The target was a BLUF domain-containing protein from Alteromonas.

Target sequence: MFRLIYVSDVNQDLLDSDALASLLTKARKNNAELDLTGMLLCDYVNFFQVLEGDEQQVRKLFDVIKRDQRHTNVVIVAEESCSDRLFGQWRMGFSSLENVDKQDLSRLNAEEAKALAATYANFHEKS

Starting nanobody binder, numbered sequentially along the chain: QVQLQESGGGLVQAGGSLRLSCAASGITISNSLMAWYRQTPGKQRERIAIIFGNSRTSYVDSVKGRFTISRDDAKNTMYLQMNSLIPEDTAVYYCNLLAVTFESIGKFWGRGTQVTVSS

All structures were computer models, and the effects on binding were predicted from them rather than measured.

## Candidate 1

Binding of the target after substitution of binder isoleucine 105 to arginine was predicted to deteriorate sharply. In CDR3, Ile105 had packed along a target helix against Ala21, Leu24, Thr25 and Arg28. The variant could not be placed reliably, but a long, charged side chain probably suited this partly nonpolar surface poorly, especially beside another arginine. Ile105 was retained.

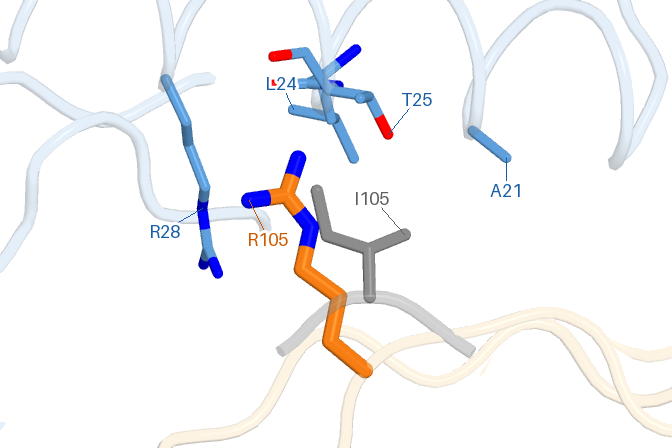
Isoleucine 105 to arginine, overlaid on the earlier design's pose, with the old side chain gray, the new one orange, and target Ala21, Leu24, Thr25 and Arg28 blue. The close-ups each come from a single predicted structure, whose polar contacts are dashed; only those that persist from model to model count as bonds in the text.

## Candidate 2

Following substitution of asparagine 54 to lysine and phenylalanine 102 to alanine, predicted binding was enhanced. In CDR2, Asn54 had packed against target Glu98, which Lys54 only grazed, although their opposite charges may have been favorable. In CDR3, Phe102 had contacted target Gln89 and Trp90, whereas Ala102 met only Trp90. These reduced contacts did not explain the gain, and neither substitution could be credited alone. Both were carried forward.

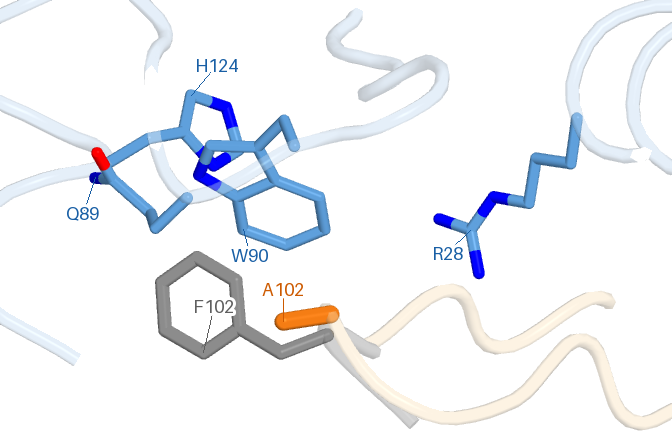
Phenylalanine 102 to alanine, with target Arg28, Gln89, Trp90 and His124.

## Candidate 3

With threonine 101 to phenylalanine, the modelled complex seemed about as tightly bound as the best design so far. Either CDR3 residue hydrogen-bonded to target Arg28 through its backbone, an interaction that needs no particular side chain. The backbone of binder Ser104 also gained a bond to Arg28, without evident benefit. Thr101 was kept.

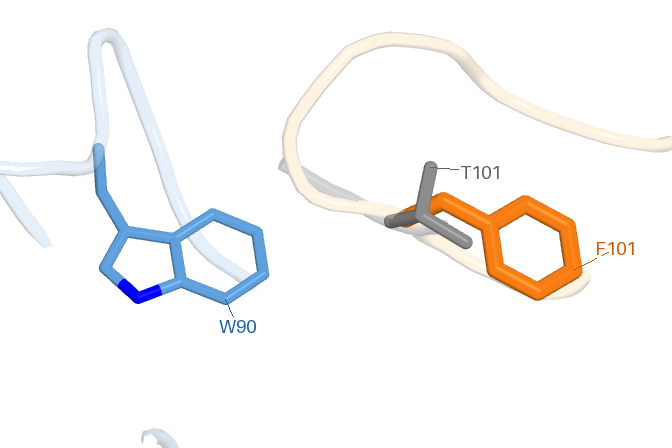
Threonine 101 to phenylalanine, with target Trp90.

## Candidate 4

Predicted binding after glutamate 103 to aspartate remained comparable. Both acidic side chains lay at the fringe of CDR3's contact with target Arg28, so shortening one probably cost little. Elsewhere, binder Asp73 came near the like-charged target Glu98. The substitution was not adopted.

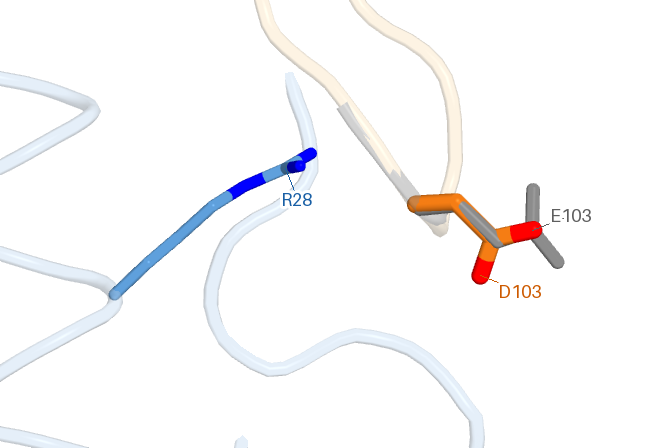
Glutamate 103 to aspartate, with target Arg28.

## Candidate 5

Following valine 100 to tyrosine, predicted binding was reduced. Val100 of CDR3 had made a nonpolar contact with Phe94 on a target strand. The variant's position on the target was uncertain, but the larger ring may not have fitted the space occupied by valine. Val100 stayed.

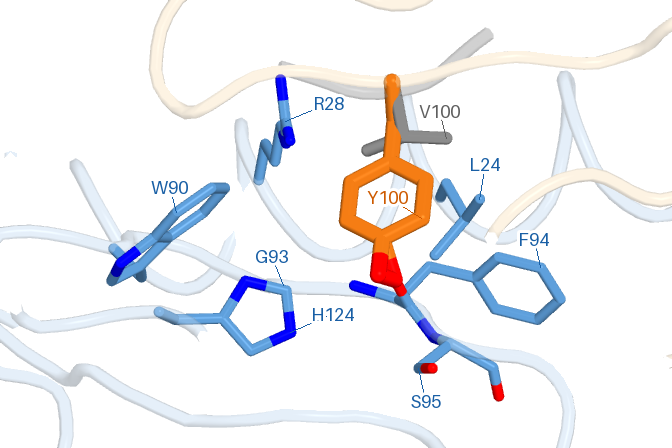
Valine 100 to tyrosine, with target residues including Leu24, Trp90 and Phe94.

## Candidate 6

With arginine 56 to asparagine, the modelled complex seemed far more tightly bound. In CDR2, Arg56 had packed against target Asp43 and hydrogen-bonded to its backbone. Asn56 kept the packing but bonded instead to target Ser96 and the backbone of Leu97. Binder Phe52 also gained packing against target Ser95 and a backbone hydrogen bond to Ser96.

The short amide, which can both donate and accept hydrogen bonds, apparently let CDR2 settle against this strand. This candidate became the best design so far.

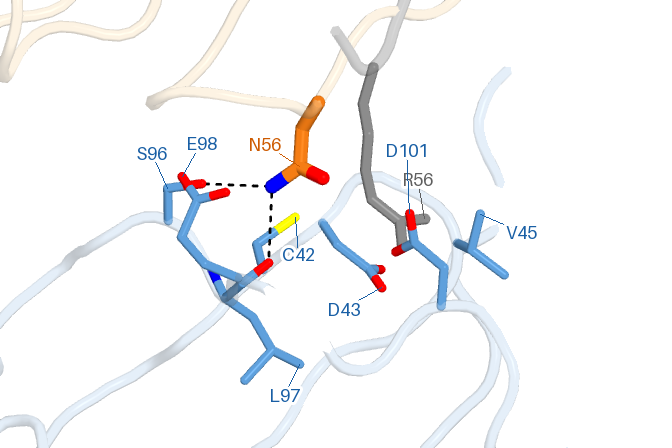
Arginine 56 to asparagine, with target residues including Asp43, Ser96 and Leu97.

## Candidate 7

Binding after threonine 101 to lysine was predicted to deteriorate substantially. The backbone bond to target Arg28 persisted, and binder Lys54 and Val100 gained packing against target Glu98 and Leu24, respectively. However, binder Phe52 lost its Ser95 contact and its backbone bond to Ser96. Because phenylalanine had been tolerated at 101, size alone was an unlikely cause, and positive charge near Arg28 may have shifted the binder. The substitution was discarded.

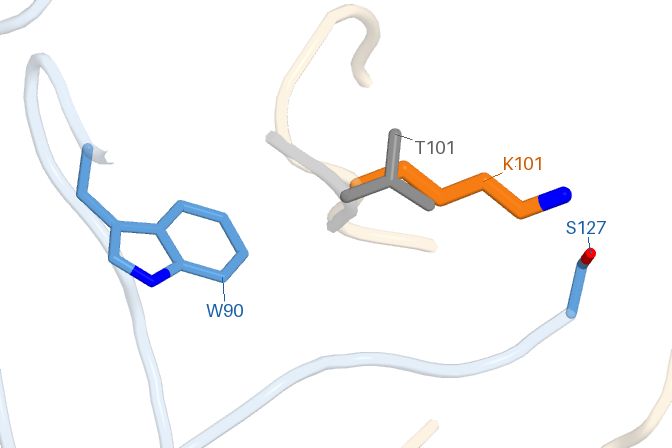
Threonine 101 to lysine, with target Trp90 and Ser127.

## Candidate 8

Following lysine 54 to asparagine and leucine 98 to methionine, predicted binding was greatly reduced. Asn54 packed against target Glu98 but lacked the backbone hydrogen bond that Lys54 made to it in the best design so far. In CDR3, Met98 kept leucine's contacts with target Leu20 and Ala21 and also reached Ser17 and Phe94.

Meanwhile, binder Phe52 lost its packing against target Phe94 and Ser95 and its backbone bond to Ser96. This may have outweighed methionine's wider reach, although the two substitutions' effects could not be separated here. Neither was kept.

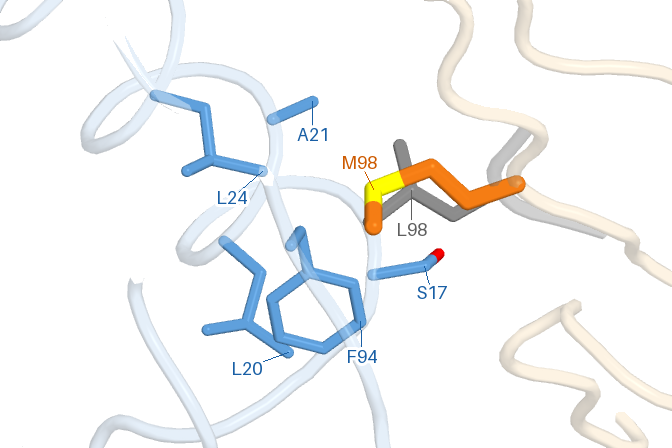
Leucine 98 to methionine, with target Ser17, Leu20, Ala21, Leu24 and Phe94.

## Candidate 9

With leucine 98 to tryptophan, the complex was predicted to be far more loosely bound. Leu98 had rested against Leu20 and Ala21 of the target helix. No dependable binding arrangement emerged for the variant, possibly because the rigid indole was too bulky to lie there. Leu98 was retained.

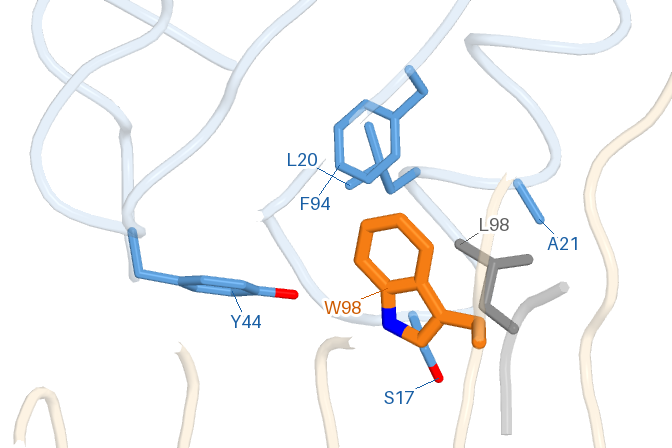
Leucine 98 to tryptophan, with target Ser17, Leu20, Ala21, Tyr44 and Phe94.

## Candidate 10

Predicted binding after isoleucine 105 to alanine deteriorated markedly. The variant's placement was unreliable, but a methyl group could hardly cover the stretch from target Ala21 to Arg28 that isoleucine had spanned. Together with the arginine result, this suggested a need for nonpolar bulk of roughly isoleucine's size. Ile105 stayed.

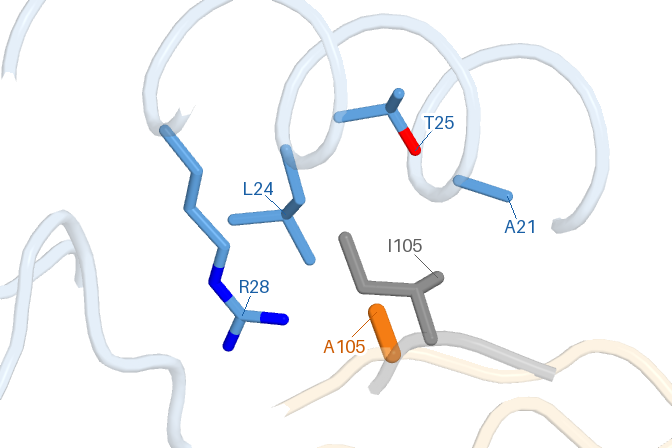
Isoleucine 105 to alanine, with target Ala21, Leu24, Thr25 and Arg28.

## Candidate 11

Following lysine 54 to asparagine alone, predicted binding was strongly reduced. The backbone bond to target Glu98 disappeared, and Asn54 merely brushed target Asn99. Binder Gly53 gained a backbone bond to target Ser96, but Phe52 lost its own, along with its Ser95 contact, and binder Ile50 no longer packed against target Tyr44.

This substitution was thus sufficient for a loss like that of candidate 8, leaving methionine's effect unresolved. Lys54 was kept, and its charge may have helped to position CDR2 beside the acidic Glu98.

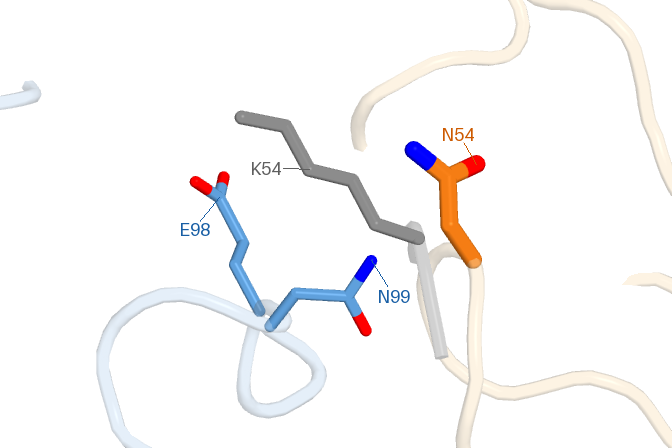
Lysine 54 to asparagine, with target Glu98 and Asn99.

## Candidate 12

With glycine 53 to leucine and threonine 101 to serine, the modelled complex seemed much more loosely bound. Leu53 packed against target Ser96 and Glu98, which glycine had only skimmed, and Ser101 preserved the backbone bond to target Arg28. However, binder Lys54 and Ser55 lost hydrogen bonds to Glu98, and Phe52 lost contact with target Ser95. A side chain at 53 may have displaced CDR2, although a contribution from serine could not be excluded. Both substitutions were dropped.

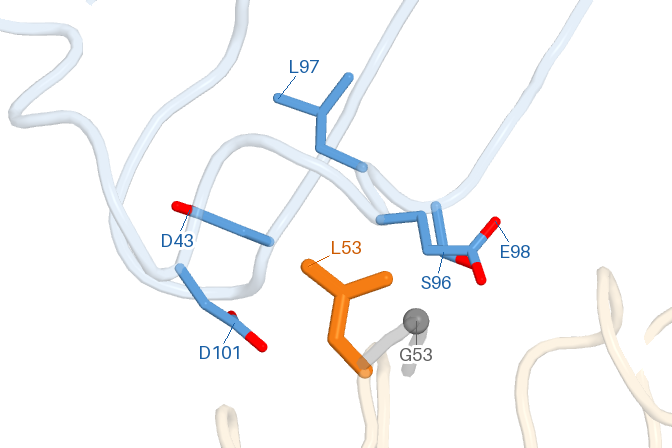
Glycine 53 to leucine, with the old binder overlaid on the new pose and target Asp43, Ser96, Leu97, Glu98 and Asp101.

## Candidate 13

Predicted binding after lysine 107 to leucine improved. In CDR3, Lys107 had packed against target Asp18 and Ala21 and formed a salt bridge with Asp18. Leu107 gave up the bridge and packed against Ser17 and Asp18 on the same helix. Exposed salt bridges often contribute little because water competes for both charges, so compact packing may have been worth more. Leu107 was carried forward.

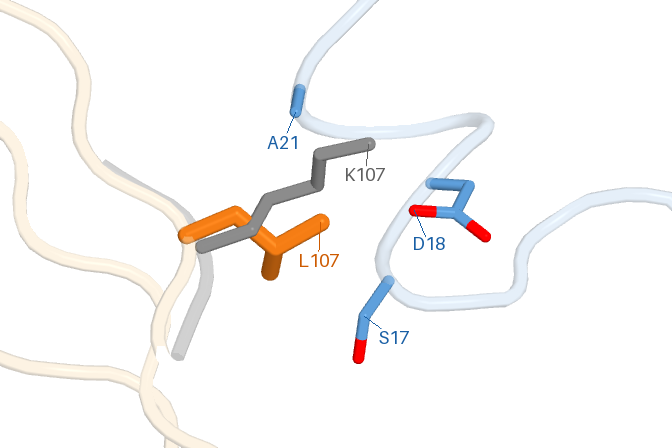
Lysine 107 to leucine, with target Ser17, Asp18 and Ala21.

## Candidate 14

Following alanine 102 to isoleucine and isoleucine 105 to serine, predicted binding was severely reduced. Ile102 contacted target Trp90, as alanine had. Ser105 hydrogen-bonded to target Arg28 but forfeited the packing along the helix. Binder Tyr37 also lost a hydrogen bond to target Ser17, and binder Ser55 lost its backbone bond to Glu98. The earlier results at 105 made serine the likelier cause, although it was not tested alone. Neither substitution was adopted.

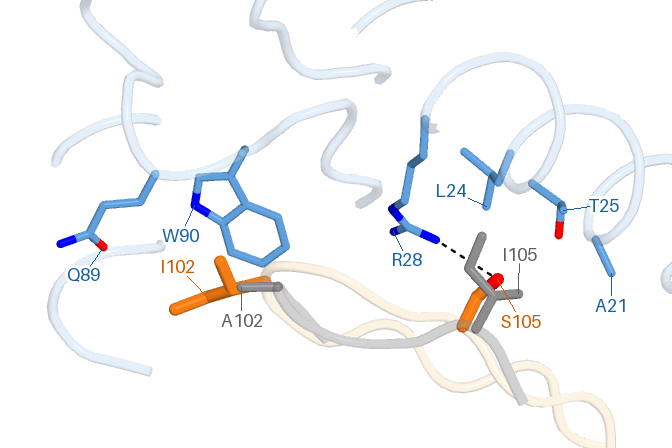
Isoleucine 105 to serine and alanine 102 to isoleucine, with target Ala21, Leu24, Thr25, Arg28, Gln89 and Trp90.

## Candidate 15

With glutamate 103 to aspartate, now in the design containing Asn56 and Leu107, the modelled complex seemed about as tightly bound. Both residues again had only marginal contact with target Arg28, consistent with a peripheral position. Glu103 remained.

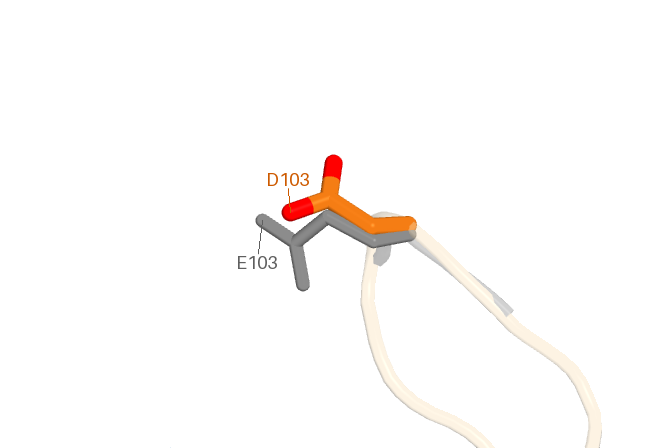
Glutamate 103 to aspartate, with no target residue near enough to be drawn.

## Candidate 16

Binding after phenylalanine 52 to leucine and glycine 53 to tyrosine was predicted to deteriorate. Phe52 had packed against target Cys42, Phe94, Ser95 and Ser96, with a backbone bond to Ser96. Leu52 packed against Tyr44, Phe94 and Ser96 but lacked that bond. Tyr53 hydrogen-bonded to target Ser95 and packed against Ser96 and Glu98, while binder Lys54 and Ser55 lost their backbone bonds to Glu98. As in candidate 12, new contacts at 53 may have come at the expense of neighboring ones, but the effect of removing the ring at 52 could not be separated. Neither substitution was kept.

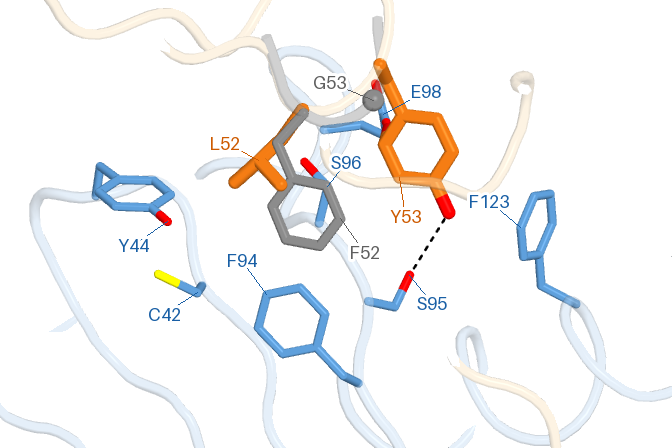
Phenylalanine 52 to leucine and glycine 53 to tyrosine, with target residues including Cys42, Tyr44, Phe94, Ser95, Ser96 and Glu98.

## Final design and target preferences

Candidate 13 was the best overall, combining Lys54, Asn56, Ala102 and Leu107. It had a confidently modelled interface and was predicted to bind far better than the starting nanobody.

Final sequence: QVQLQESGGGLVQAGGSLRLSCAASGITISNSLMAWYRQTPGKQRERIAIIFGKSNTSYVDSVKGRFTISRDDAKNTMYLQMNSLIPEDTAVYYCNLLAVTAESIGLFWGRGTQVTVSS

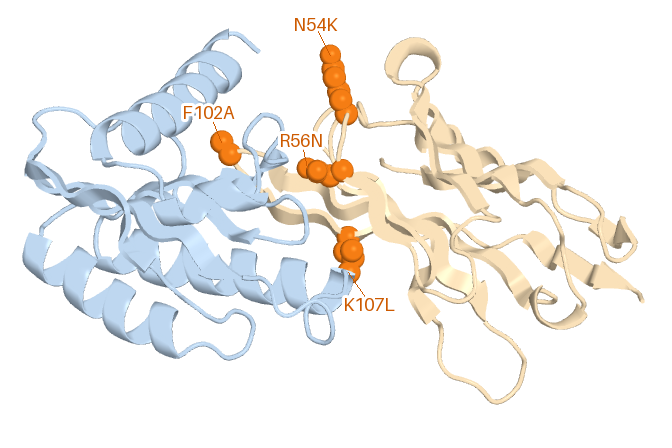
The final complex, with the target pale blue, the binder pale orange and side chains that differ from the start shown as orange spheres.

Against the target helix from Ser17 to Arg28, the predictions favored medium-sized aliphatic side chains at binder Leu98, Ile105 and Leu107, with Val100 on nearby target Phe94. Binder Tyr37 and Asn96 supplied hydrogen bonds to target Ser17, although neither was varied.

Along target Phe94 to Glu98, the predictions favored a close-fitting CDR2, with a short polar asparagine at 56 and lysine at 54. The best design also kept the aromatic Phe52 and the minimal Gly53, and disruption of Phe52's contacts with the strand repeatedly accompanied weaker predicted binding. Binder position 103 accepted either acidic residue, and alanine sufficed at 102.

The predictions argued against large aromatic residues at 98 or 100, small or positively charged residues at 105, and lysine at 101. Bulk at 53 was also disfavored, although it was tested only alongside other substitutions.